The target is the Era-type G domain of GTPase Era from Fusobacterium nucleatum subsp. nucleatum.

Target sequence: KAGFIAVVGRPNVGKSTLINKLVSEKVAIVSDKAGTTRDNIKGILNFKDNQYIFIDTPGIHKPQHLLGEYMTNIAVKILKDVDIILFLIDASKPIGTGDMFVMDRINENSKKPRILLVNKVDLISDEQKEEKIKEIEEKLGKFDKIIFASGMYSFGISQLLEALDPYLED

Starting minibinder sequence: QPPFSLDNLNKKGKGRYEFEDDRYLIQAFKRRGKWSVIWQDKKLNHAGFYVADTLEEALKEVIEAYKEVQ

All structures and binding effects described here are predicted by computation, and none has been measured in a laboratory.

## Design 1: H46->R

The H46->R substitution in the binder slightly enhances predicted affinity for the target. On strand 5, H46 rests against target K33 and D39. Arginine keeps both contacts and adds a salt bridge to D39, so its more dependable positive charge likely explains the gain. This design becomes the parent sequence, on which further substitutions are made.

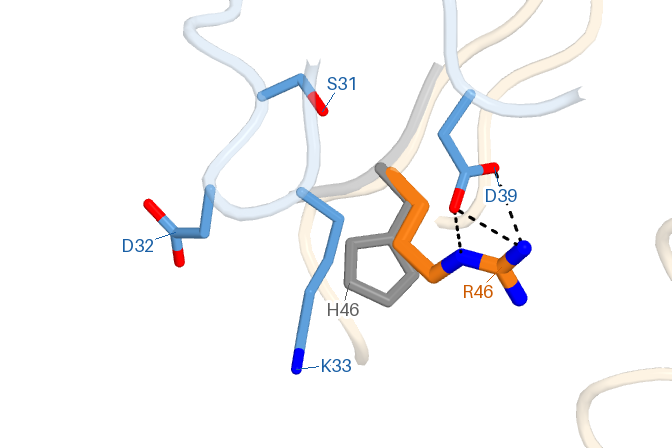
H46->R, with the old side chain in gray, the new one in orange, and target S31, D32, K33 and D39 in blue. These views use one predicted model apiece and draw its polar contacts as dashes; some don't hold up in repeat predictions, and the text doesn't count them.

## Design 2: F49->I

F49->I is predicted to impair binding severely. On strand 5, F49 nestles among target F4, I41, I55 and D81, and its backbone hydrogen-bonds to target N40. With isoleucine, the binder cannot be placed reliably. A smaller, branched side chain presumably fails to fill the space of the aromatic ring, despite being hydrophobic. F49 stays.

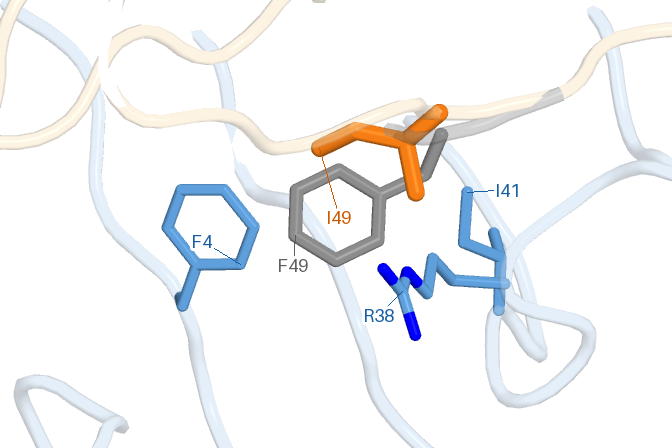
F49->I near target F4, R38 and I41, with the old binder overlaid on the new pose.

## Design 3: R31->F and G48->L

The binder with R31->F and G48->L is a far weaker predicted hit than the parent sequence. On strand 3, R31 lies against target F4 and E169 and forms salt bridges with D83 and E169. On strand 5, G48 only grazes target R38, N40 and I41. No trustworthy complex emerges for the variant, which is dropped. Lost charge pairing or crowding by leucine could be responsible, but this design cannot separate them.

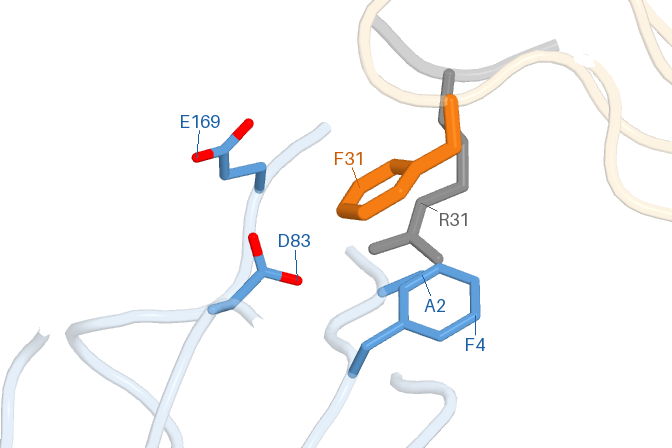
R31->F near target A2, F4, D83 and E169, with the old binder overlaid on the new pose.

## Design 4: R46->K

The R46->K substitution is about neutral with respect to predicted affinity. Lysine preserves the salt bridge to target D39 but loses the packing against K33. Elsewhere, binder Y50 shifts from target R38 to K77, and binder W39 meets R38. Either basic residue seems to serve, suggesting that charge is what counts here. The parent sequence keeps R46.

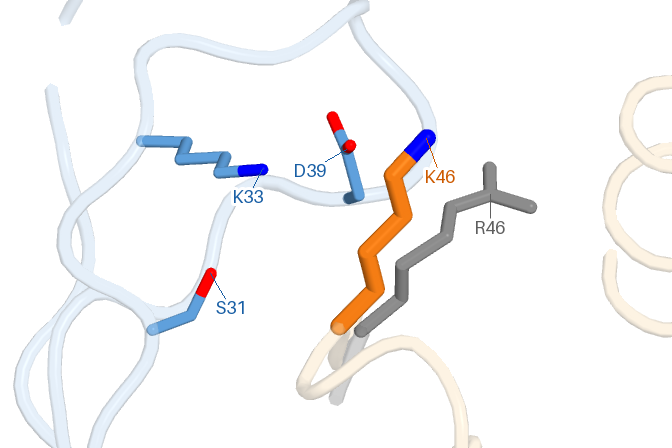
R46->K beside target S31, K33 and D39.

## Design 5: N45->G and I63->N

Together, N45->G and I63->N are expected to improve binding. On strand 5, N45 hydrogen-bonds to target V30 and D32, whereas glycine merely brushes S31. Position 63, on helix 1, has no lasting target contact before or after. Binder W39 takes over from Y50 against target R38, Y50 moves to target K77, and binder Q40 leaves target I44.

These contacts do not readily explain the gain, and neither substitution can be credited alone. Both enter the parent sequence.

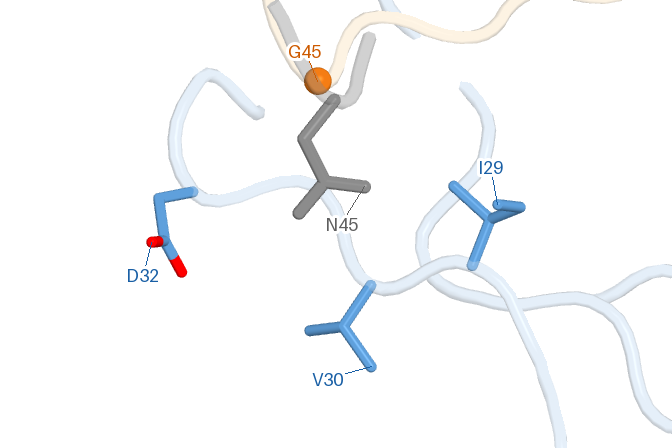
N45->G beside target I29, V30 and D32.

## Design 6: Y50->E

With Y50->E, the binder is modelled as a weaker hit than the parent sequence. This strand 5 position trades packing against target K77 for a salt bridge to target R38. Although some other contacts form, binder W39 loses R38 and binder R31 loses its bridge to target E169. The new charge pair apparently does not repay these losses, and Y50 is retained.

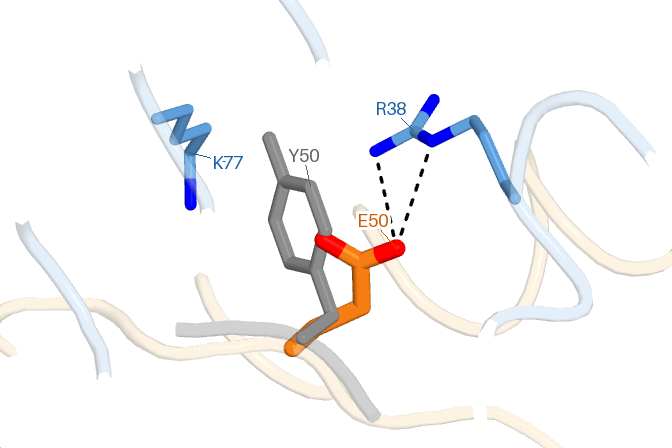
Y50->E with target R38 and K77.

## Design 7: E64->W

The E64->W substitution leaves computed affinity essentially unchanged. On helix 1, E64 hardly reaches target R38, while tryptophan lies against it. Hydrogen bonds also appear from binder Q27 to target Q51 and from binder R31 to the backbone of target A2. Added contacts need not make a better design, and the substitution is not adopted.

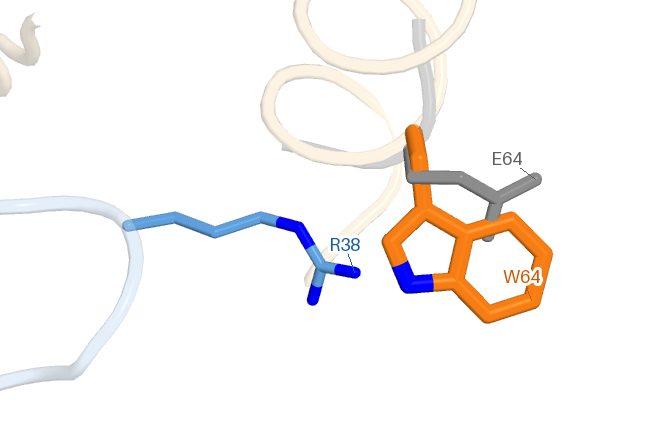
E64->W next to target R38.

## Design 8: R31->I

R31->I is expected to weaken binding greatly. Isoleucine cannot reproduce the arginine's salt bridges to target D83 and E169, and no dependable binding mode is found. Replacing R31 alone is thus enough for a large loss, plausibly because this acidic patch needs a positive partner. R31 stays.

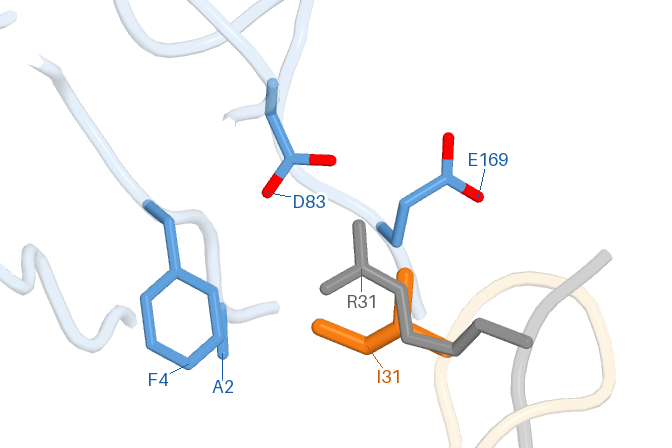
R31->I with target A2, F4, D83 and E169.

## Design 9: V51->I

The binder carrying V51->I is a much weaker predicted hit than the parent sequence. On strand 5, both residues make a backbone hydrogen bond to target K77 and sit against D81, and the variant even gains hydrogen bonds elsewhere. The contacts do not account for so large a loss from one extra carbon. Valine is kept.

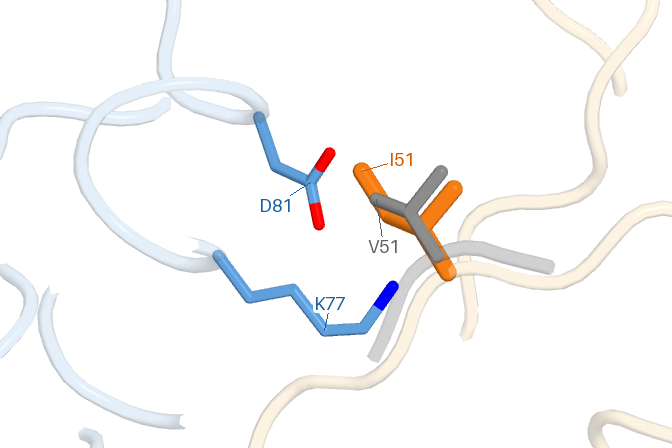
V51->I beside target K77 and D81.

## Design 10: R31->V

The R31->V substitution sharply reduces predicted affinity. Valine lacks the reach and charge with which arginine engages target F4, D83 and E169, and the binder's placement becomes uncertain. As with isoleucine, a hydrophobic side chain appears unable to stand in for the salt bridges. The parent sequence is unchanged.

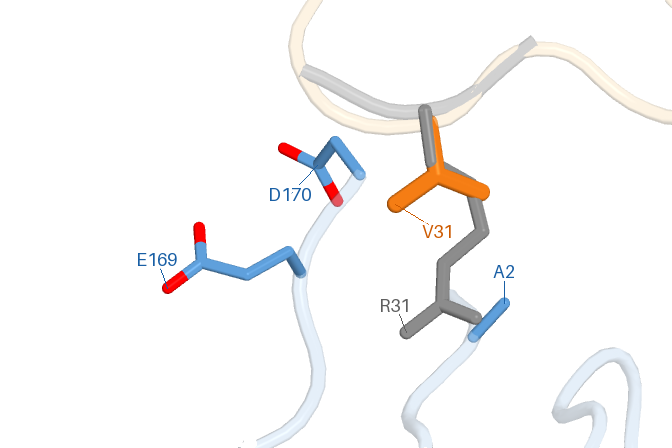
R31->V near target A2, E169 and D170, with the old binder overlaid on the new pose.

## Design 11: W39->Y

W39->Y is predicted to impair binding. On strand 4, W39 lies against target R38 and D39, whereas tyrosine hydrogen-bonds to the R38 backbone. Its strand neighbours S36, I38 and Q40 also lose their packing against target F4, I53 and I29, respectively. The broader indole ring may help seat the whole strand, and W39 is retained.

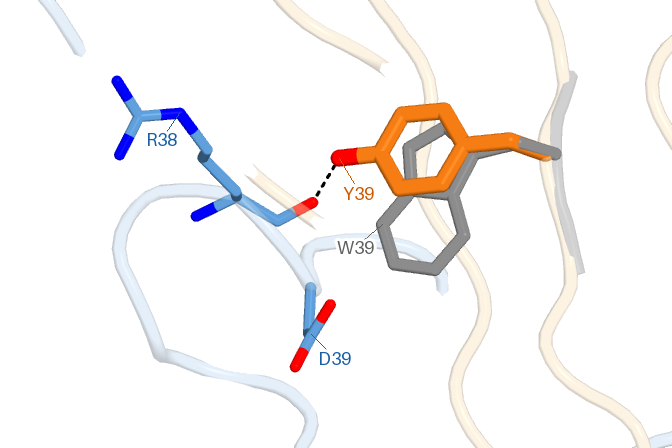
W39->Y beside target R38 and D39.

## Design 12: E61->H

With E61->H, the binder is computed to be a hit comparable to the parent sequence. On helix 1, histidine replaces a salt bridge to target R38 with simple packing. Binder E64 forms its own bridge to R38, which may compensate. The parent sequence keeps E61.

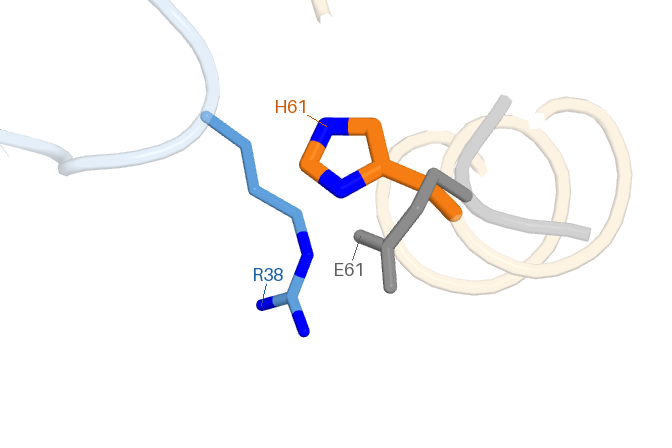
E61->H next to target R38.

## Design 13: A47->K and E61->L

The A47->K and E61->L substitutions together greatly reduce predicted affinity. On strand 5, A47 pairs backbone to backbone with target N40 and I41 and packs against I41, while binder E61 bridges to target R38. The variant has no convincing docked arrangement and is discarded. Since position 61 tolerates histidine, a long lysine disturbing the backbone pairing is a reasonable suspect, though neither substitution is tested alone.

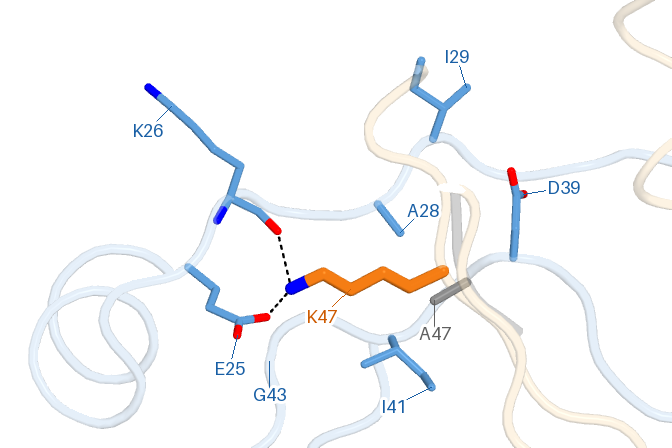
A47->K near target I29, D39, I41 and their neighbours.

## Design 14: S36->A

S36->A is expected to improve binding. On strand 4, both side chains touch target F4, but alanine has no polar hydroxyl and likely suits the aromatic surface better. Nearby, binder F29 gains packing against target A2, binder R31 hydrogen-bonds to the A2 backbone, and binder Q27 to target Q51, while binder W39 lets go of target D39. A36 joins the parent sequence.

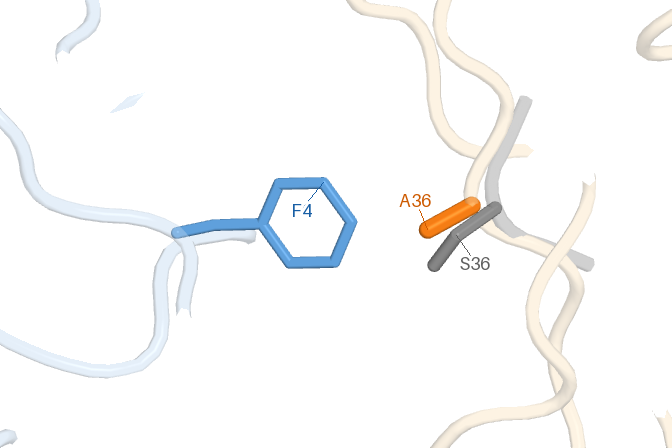
S36->A next to target F4.

## Design 15: R32->Y and E68->Q

The binder with R32->Y and E68->Q is a weaker predicted hit than the parent sequence. Both loop positions lose their charge. R32 forms salt bridges with target D83 and E169, whereas tyrosine offers only packing and a hydrogen bond to E169. E68 bridges to target R38, which glutamine scarcely contacts. Binder R31 also loses its bridge to E169. Reduced charge pairing is the likely cost, though each substitution's share is unknown. Neither is kept.

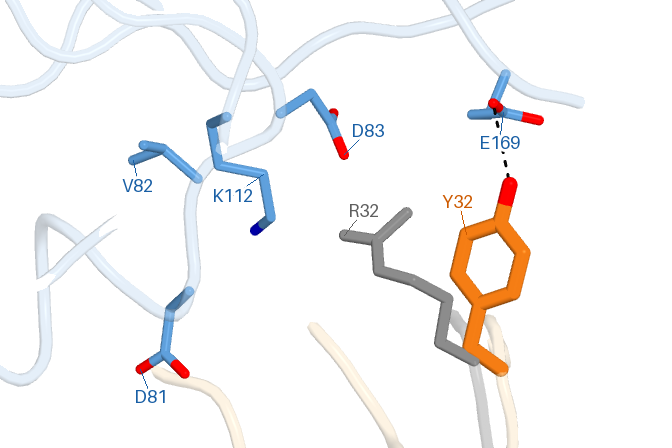
R32->Y with target D81, V82, D83, K112 and E169.

## Design 16: G45->S

The G45->S substitution is roughly neutral for modelled affinity. In the current parent sequence, G45 makes a backbone hydrogen bond to target S31, while serine only skims I29, V30 and S31. Gains and losses elsewhere may cancel, as when binder R31 swaps its salt bridge with target E169 for a hydrogen bond to that residue's backbone. Glycine stays.

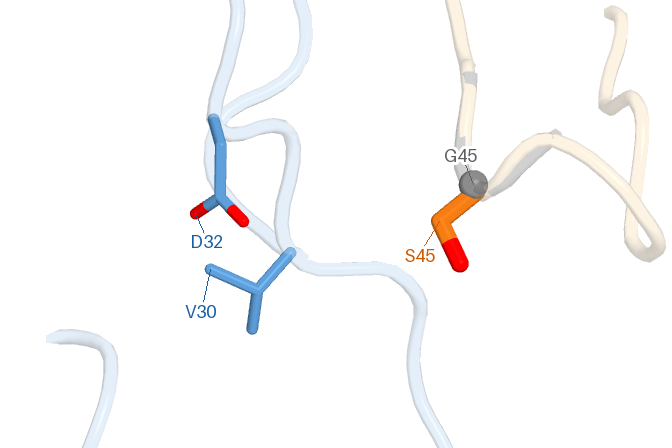
G45->S beside target V30 and D32.

## What the target wants from a binder

The best design overall is design 14, which carries S36->A, N45->G, H46->R and I63->N. It is predicted to bind far better than the starting sequence, with moderate confidence in the modelled interface.

Final sequence: QPPFSLDNLNKKGKGRYEFEDDRYLIQAFKRRGKWAVIWQDKKLGRAGFYVADTLEEALKEVNEAYKEVQ

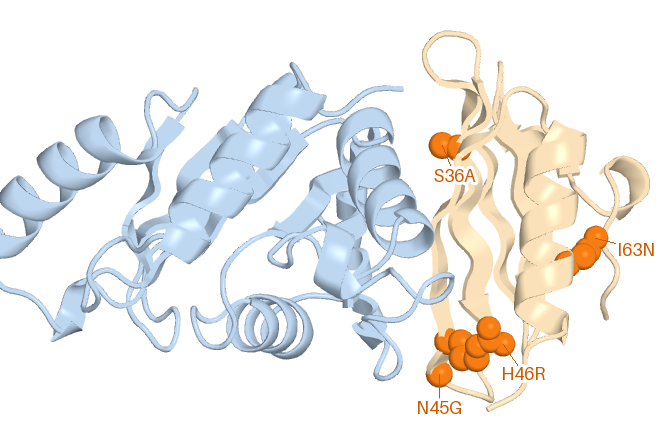
The final complex, with the target in pale blue, the binder in pale orange, and side chains that differ from the start as orange spheres.

The predictions favor a closely fitted nonpolar surface over target F4, I41, I53 and I55. The binder supplies it with aromatic F49 and small A36, supported by F29 and I38. Beside them, A47 pairs with the target backbone and is best left small, although that evidence, like the evidence for keeping G48, comes from a double substitution.

Around this centre, the predictions favor complementary charge. Binder R31, backed by R32, faces target D83 and E169, and arginine or lysine at binder position 46 faces target D39. Target R38 is met by the broad ring of binder W39 and by acidic E61 and E68, with some latitude at positions 61 and 64. Glycine and serine serve about equally at binder position 45.

The changes predicted to cost most on their own are isoleucine or valine at binder position 31 and isoleucine at position 49 or 51. It is also best to avoid trading the ring packing of W39 or Y50 for a polar contact, or neutralizing R32 and E68 together.